Our target is a CYTH domain-containing protein from the bacterial phylum Gemmatimonadota, and the sequence we work with may be just one domain of it.

Here is the target: MREVELKAAVDDLAKRRRAIEAAGAVLSFEGKISDRRYDFASGELSGRDEVLRTRRYQSSASTRTYLDWKGPTEKNGAYKVREEITAPVEDFDSLEKILERLGLTLRWEIDREIAQYQLAGAIIRFETYPRMDVLVEVEGEPAIIEAAIEAVGLPRGTFTSERLPDFVKKFEDRTGVRAAMSDRELTGDYGLRDTAN

The site lies mostly along one helix and the end of another, where small hydrophobic residues sit among charged ones. Facing it is a helical minibinder of 84 residues.

Here is the starting design: MPEDYSPAQREAIRALRREKERAKREGPRGKMFAGVARVILVVLNEGKPERAARLIRRFLAAAENLEPEHRRLLEASYRVLASS

Co-folded model of the target and the binder:
Amino acid sequence: MREVELKAAVDDLAKRRRAIEAAGAVLSFEGKISDRRYDFASGELSGRDEVLRTRRYQSSASTRTYLDWKGPTEKNGAYKVREEITAPVEDFDSLEKILERLGLTLRWEIDREIAQYQLAGAIIRFETYPRMDVLVEVEGEPAIIEAAIEAVGLPRGTFTSERLPDFVKKFEDRTGVRAAMSDRELTGDYGLRDTAN
Amino acid sequence: MPEDYSPAQREAIRALRREKERAKREGPRGKMFAGVARVILVVLNEGKPERAARLIRRFLAAAENLEPEHRRLLEASYRVLASS
């Protein structure tokens, strides 16, 4: 199934959460998402515009881990579209060893706090990072996304198909402060990002 | 509801409310319409018919499998709301 999505920077998280709740959005997940991205040393996957990622969801009720692959980005009008393949993983430590033995190395860590909602078949996800703008993603069929955007109440033009690194760059350009996208970076350890550059 | 809506606008709002309540008890397409109609009605309750009209236009442009009855209702609503 192809997912279409748009992102925007959020001005006031509490206000936007109240707005979509008033429009009937229902909270479906609240907790931490921890992403780890892998690539060959050559950058082969990113060179093909692909992403290999592990994702861990941690809530008060459970922890779930997945291995994801995302294919090249395509546009359908103003919307971002990527093929995604996801497999649940019970033994994350063994998976990491397998990836290392195949020559894949950790390239980027992303840690975020998530408030995720459902509205009329769309997913609305607020993402809070260690030090960066708060973002909102809307995912679903294009017609439903328009209703989700309106429910959030931010200007329609702020929703774009730009990728997370574009939002990071905008934050850093605007503030003069280096973003921290992981708990590691928040402590001052930028080793992964500095070596990947 | 803001008091400065015209009789035609008020009728459009009522029609949207009636169909929202009916459609939410149907299958996935009905529930989808009900959710969208709810957002339109929230915007109209804020007294912002131009925003509601723009939402209707964008939804109609992007919708591929909209029931003919829902398309007609939204098109009629748009005509009344966009003239503000």

Every structure and outcome you will hear about is a computer prediction, and none has been measured.

Let's get our bearings. The target's main helix presents P142, A143, I144, E146, A147, E150 and A151, with R156 nearby and A22, A23 and G24 alongside. From the binder's second helix, M32 rests on I144, V36 on A147, and V39 and V43 near E150, while R38 reaches the backbone of A22 and A23. Its third helix brings R51, L55, R58, F59 and A62. Mutations are always in the binder, and each candidate is built on and compared with the best design so far, which I'll call the current lead.

We begin with V39R, and its predicted effect on binding is strongly negative. The valine lies against the target's E150 and A151, and with arginine there the binder finds no convincing way to dock. You might expect arginine to pair with that glutamate, but the position is probably too enclosed for a long, charged side chain.

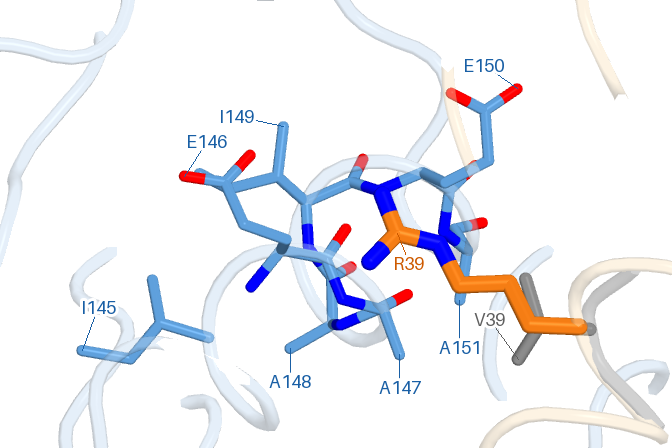
V39R, laid onto the earlier design's pose beside target residues A147, E150 and A151, with the old side chain in gray, the new one in orange and the target's residues in blue. Each close-up shows one of several predicted models, with close polar atoms joined by dashes; the text follows the consensus of the predictions, so the two can differ.

With G35M introduced, the binder's predicted affinity for the target falls. This glycine in the second helix only grazes the target's A120, and the methionine version has no reliable placement. Glycine has no side chain, so the likely reading is that the two proteins come too close here to admit a large one.

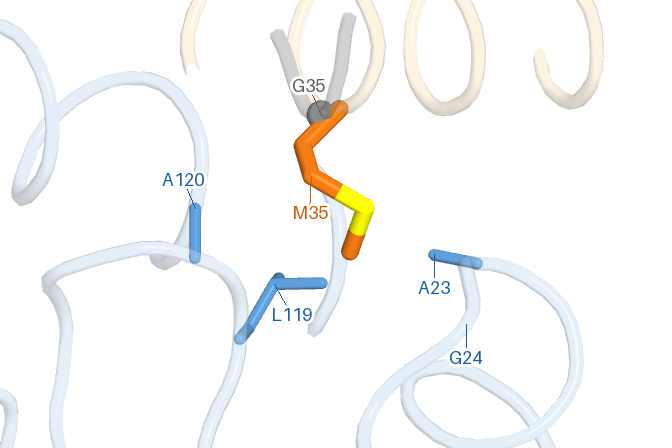
G35M, with target residues A23, G24, L119 and A120.

Given V39I, the binder's hold on the target is expected to tighten. Where valine touched the target's E150 and A151, isoleucine sits against L119, A147 and A151, an entirely nonpolar set of neighbors. Its extra carbon seems to fill a shallow hydrophobic hollow. Things shift nearby too: the binder's R51 gains a hydrogen bond to the backbone of E150 and R58 gains a salt bridge to that glutamate, while V43 leaves E150 and L55 leaves E146. This candidate becomes the current lead.

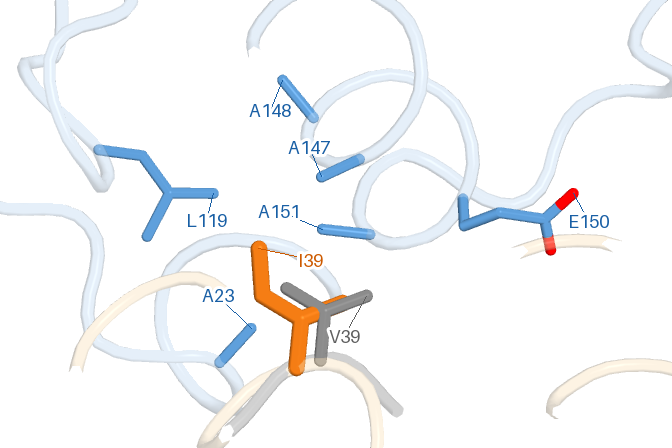
V39I, with target residues L119, A147, E150 and A151.

Now R58K, whose computed effect on binding is sharply negative. In the third helix, the arginine lies against the target's E146 and R156 and bridges to E150, despite the like charge on R156. With lysine, no dependable complex emerges. The charge is unchanged, so perhaps this particular design relies on arginine's reach or its broad, flat tip. We keep the arginine.

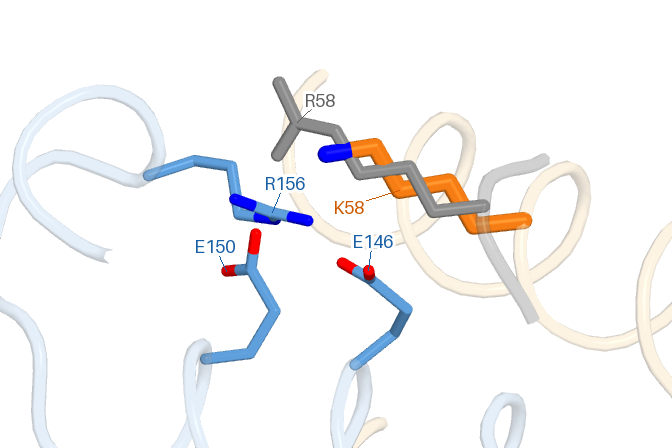
R58K, with target residues E146, E150 and R156.

When we introduce R29P, the modelled affinity drops. Position 29 is in the binder's second helix, and neither arginine nor proline makes a lasting contact with the target, so the contacts don't explain this result. The lead stays as it is.

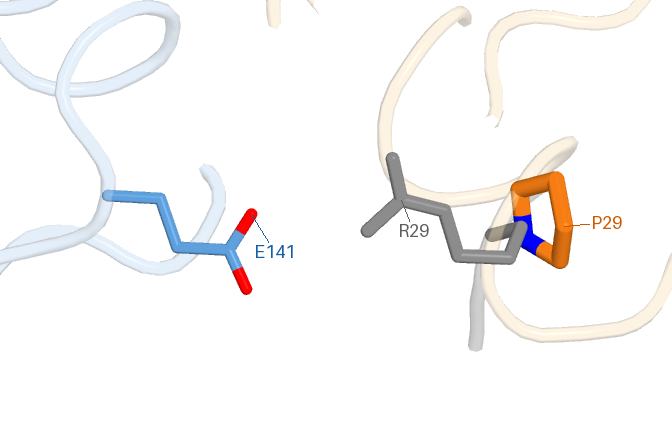
R29P, with target residue E141.

With R51E in place, the binder's grip is predicted to loosen greatly. The arginine holds the target's E150 by both a salt bridge and a hydrogen bond to its backbone, and the glutamate version has no credible pose. Glutamate can supply neither interaction, and it would presumably be repelled by the very residue that arginine attracts.

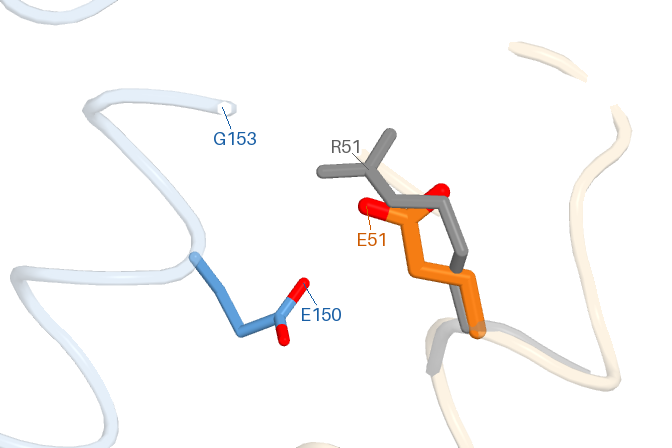
R51E, laid onto the earlier design's pose near target residues E150 and G153.

Next is R38G, and the expected effect on binding is negative. In the current lead, this arginine lies across the target's A23 and G24 and hydrogen bonds to the backbone of A23. Glycine keeps no steady contact at all. We appear to have removed an anchor at the edge of the site, and glycine may also make the binder's helix less stable.

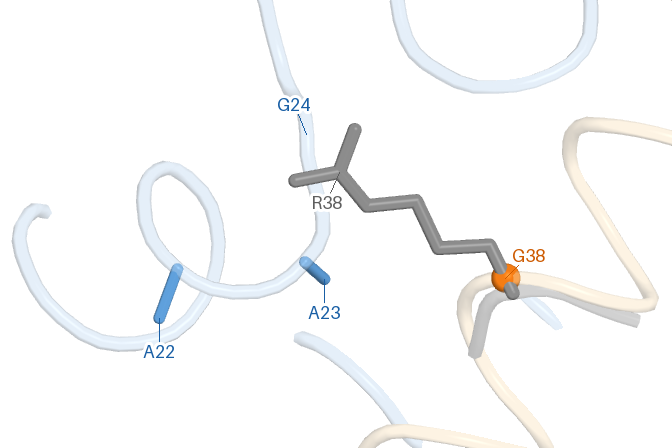
R38G, with target residues A22, A23 and G24.

At the same position, R38I sends the predicted affinity down steeply. The arginine's contacts with the target's A23 and G24 give way to a complex that cannot be placed with confidence. Isoleucine's side chain has no hydrogen bond to offer, and since it fares worse than glycine, its branched bulk may also get in the way.

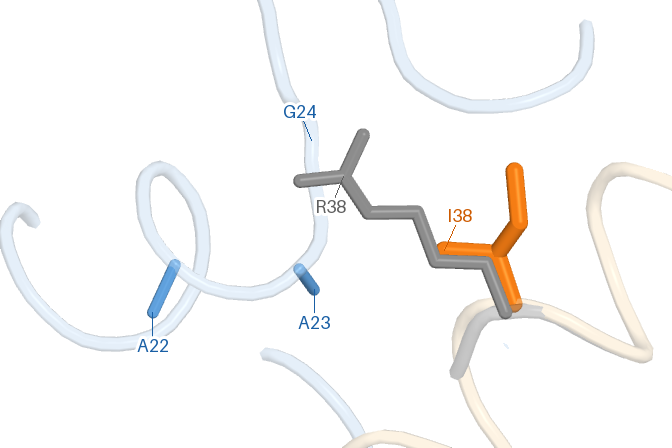
R38I, with target residues A22, A23 and G24.

Provided A62L is present, the modelled hold tightens. Alanine, in the binder's third helix, touches the target's P142 and A143. Leucine keeps those neighbors and extends to E146. It plausibly covers more of the start of the target's helix, including the nonpolar stem of that glutamate. So the current lead now carries V39I and A62L.

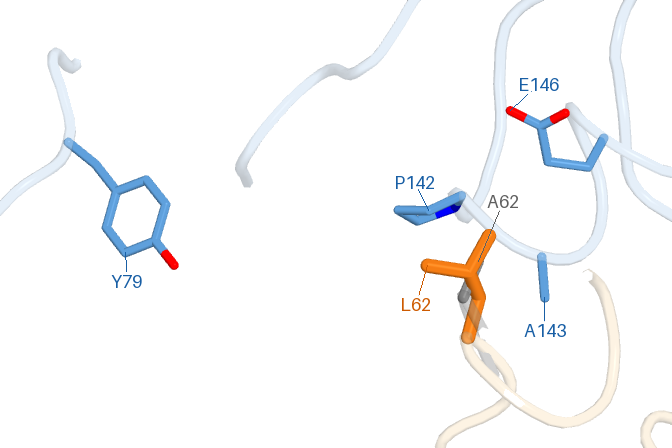
A62L, with target residues Y79, P142, A143 and E146.

We return to position 39 with I39F, and the predicted effect is heavily negative. Isoleucine nestles among the target's L119, A147 and A151, whereas phenylalanine leaves the docking unresolved. Take valine, isoleucine, arginine and phenylalanine together, and you can infer a hollow with a size limit: there is room for one carbon beyond valine, but apparently not for a ring or a long chain.

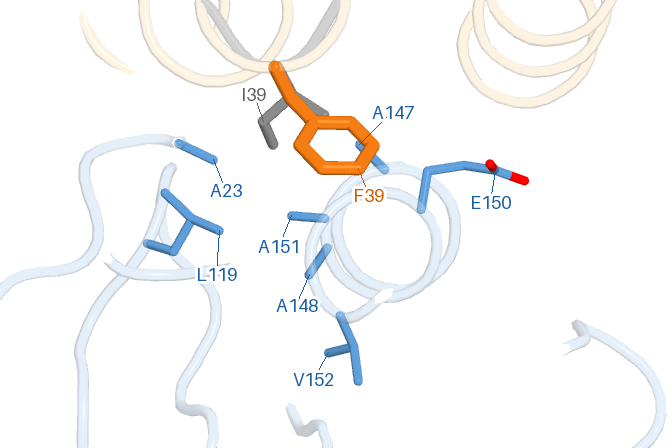
I39F, laid onto the earlier design's pose among target residues A23, L119, A147 and A151.

With R38E, L55A and R58N introduced together, the computed affinity plunges. Beforehand, R38 hydrogen bonds to the backbone of the target's A23, L55 rests on A147 and E150, and R58 bridges to E150. Afterward, there is no trustworthy pose. The candidate gives up positive charge facing an acidic helix, shrinks a hydrophobic side chain and removes a hydrogen bond donor. Any of these could matter, and we can't divide the blame.

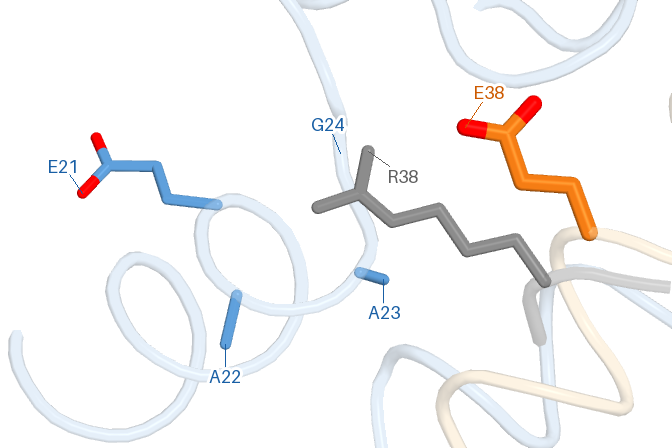
R38E, with target residues E21, A22, A23 and G24.

Put in L62F, and the binder's hold is expected to slacken a great deal. Leucine fits against the target's P142, A143 and E146, but the phenylalanine version never settles convincingly on the site. Since leucine improves on alanine in these predictions, this spot seems to welcome some bulk, while a rigid aromatic ring is too large or the wrong shape.

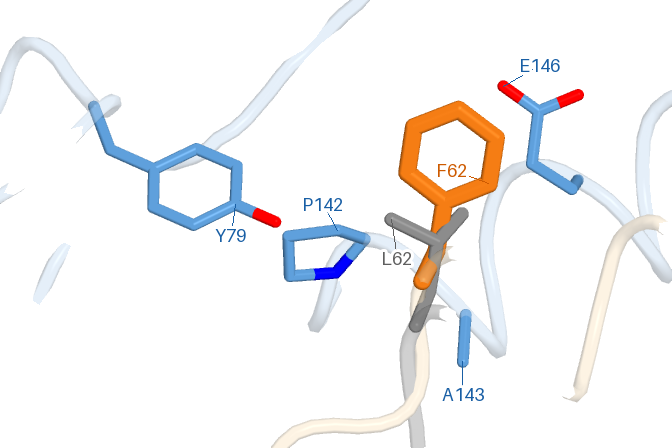
L62F, with target residues Y79, P142, A143 and E146.

For F59P, the modelled effect on binding is severely negative. The phenylalanine lies on the target's A143, and with proline we get no reliable complex. We lose a broad hydrophobic surface, and we also put a residue that cannot donate a backbone hydrogen bond inside the binder's third helix. Either could account for the result.

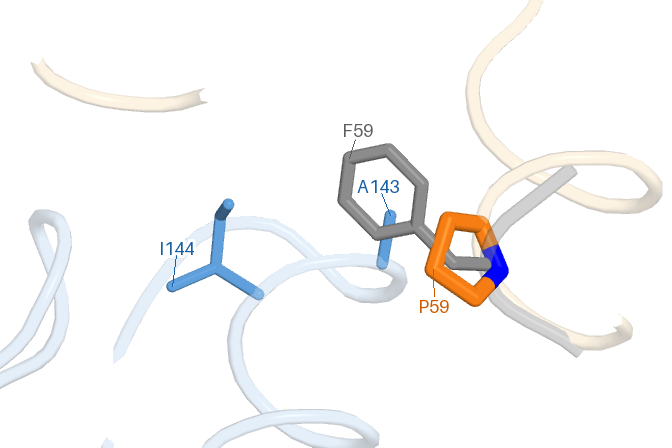
F59P, laid onto the earlier design's pose beside target residues A143 and I144.

With Q9K, R58K and L73F introduced together, the predicted affinity rises. Positions 9 and 73, in the binder's first and fourth helices, make no steady contact with the target before or after. At 58, the arginine's salt bridge to the target's E150 is replaced by lysine lying against E146 and pairing with it, still close to R156. Meanwhile R38 gains a hydrogen bond to the backbone of A22, F59 reaches I144, and R51 loses its bond to the backbone of E150.

Remember that R58K alone did very badly, in a design that also lacked A62L. Its effect evidently depends on the rest of the binder, and no single mutation here can take the credit. All three go into the current lead.

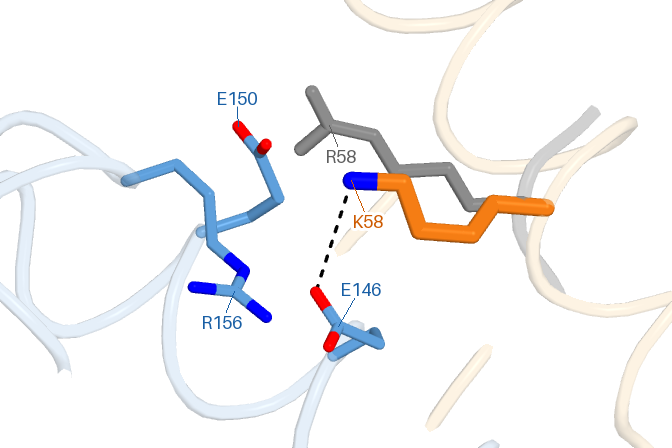
R58K, with target residues E146, E150 and R156.

Once L55E is present, the predicted grip weakens drastically. The leucine covers the target's A147 and E150, and with glutamate the binder has no well-defined place on the target. We have probably traded a useful nonpolar contact for a negative charge pressed against a helix that already carries E146 and E150.

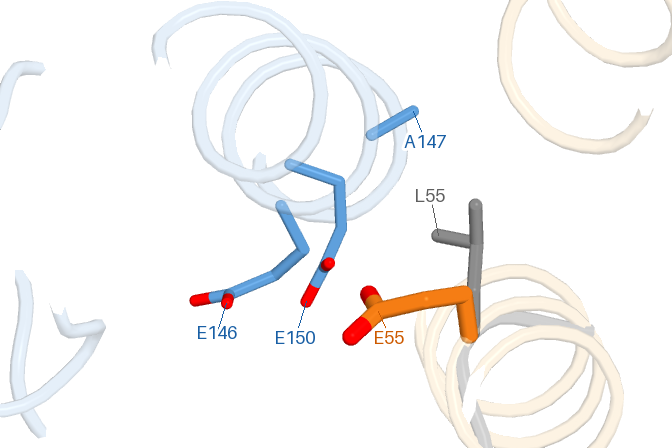
L55E, laid onto the earlier design's pose near target residues E146, A147 and E150.

Now take R29P, M32H and A37L together, whose computed effect on binding is about neutral. All are in the binder's second helix, and positions 29 and 37 have no lasting target contact either way. Methionine at 32 touches the target's I144, whereas histidine lies against A120 and G121. The binder's L62 also regains a contact with E146 that had slipped in the lead. R29P was unfavorable alone in an earlier design, so gains and losses may be cancelling, but we can't tell. The current lead stands.

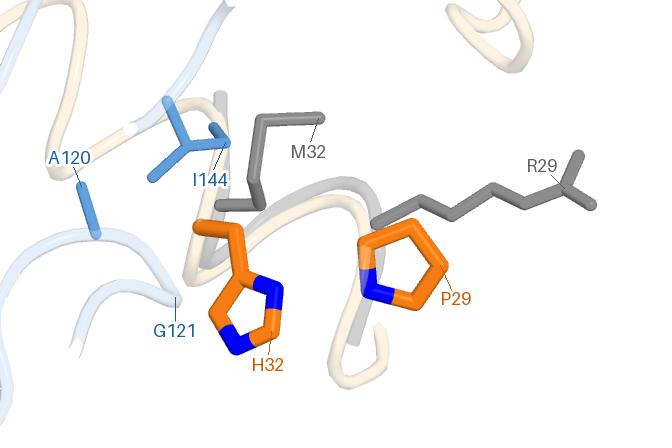
M32H and R29P, with target residues A120, G121 and I144.

That leaves the design carrying Q9K, V39I, R58K, A62L and L73F as our best overall. It is predicted to bind far better than the starting design, and its interface is modelled with confidence.

Here is its sequence: MPEDYSPAKREAIRALRREKERAKREGPRGKMFAGVARIILVVLNEGKPERAARLIRKFLALAENLEPEHRRFLEASYRVLASS

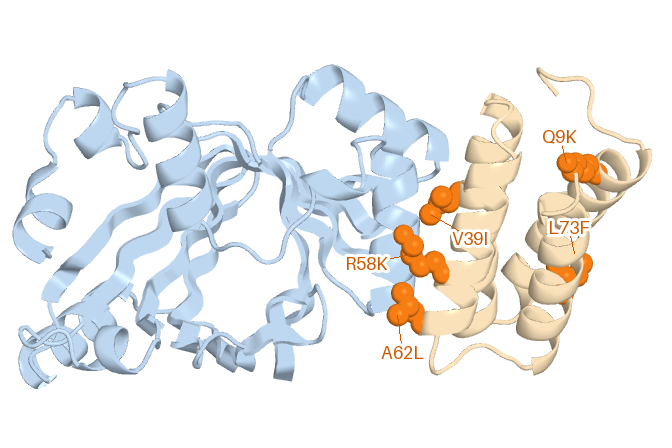
The whole final complex, with the target in pale blue, the binder in pale orange and the side chains that differ from the start as orange spheres.

So what does this target want from a binder? The predictions favor a closely fitted hydrophobic center. That means isoleucine at 39 against the target's L119, A147 and A151, leucine at 55 over A147 and E150, and leucine at 62 on P142 and A143. The binder's F59 covers A143 and I144, with M32, V36 and V42 completing the surface, though these are less well explored.

Around that center, they favor arginine at 51 to pair with the target's E150, and arginine at 38 to hydrogen bond to the backbone of A22 and A23. Position 58 appears to suit a positive charge facing E146 or E150, with the choice of lysine or arginine depending on the rest of the design.

And they argue against glutamate at 51 or 55, phenylalanine at 39 or 62, arginine at 39, a bulky replacement for G35, and proline at 59. What they favor is a binder that fills the shallow nonpolar spaces without overfilling them and meets the target's glutamates with positive charge from the edges.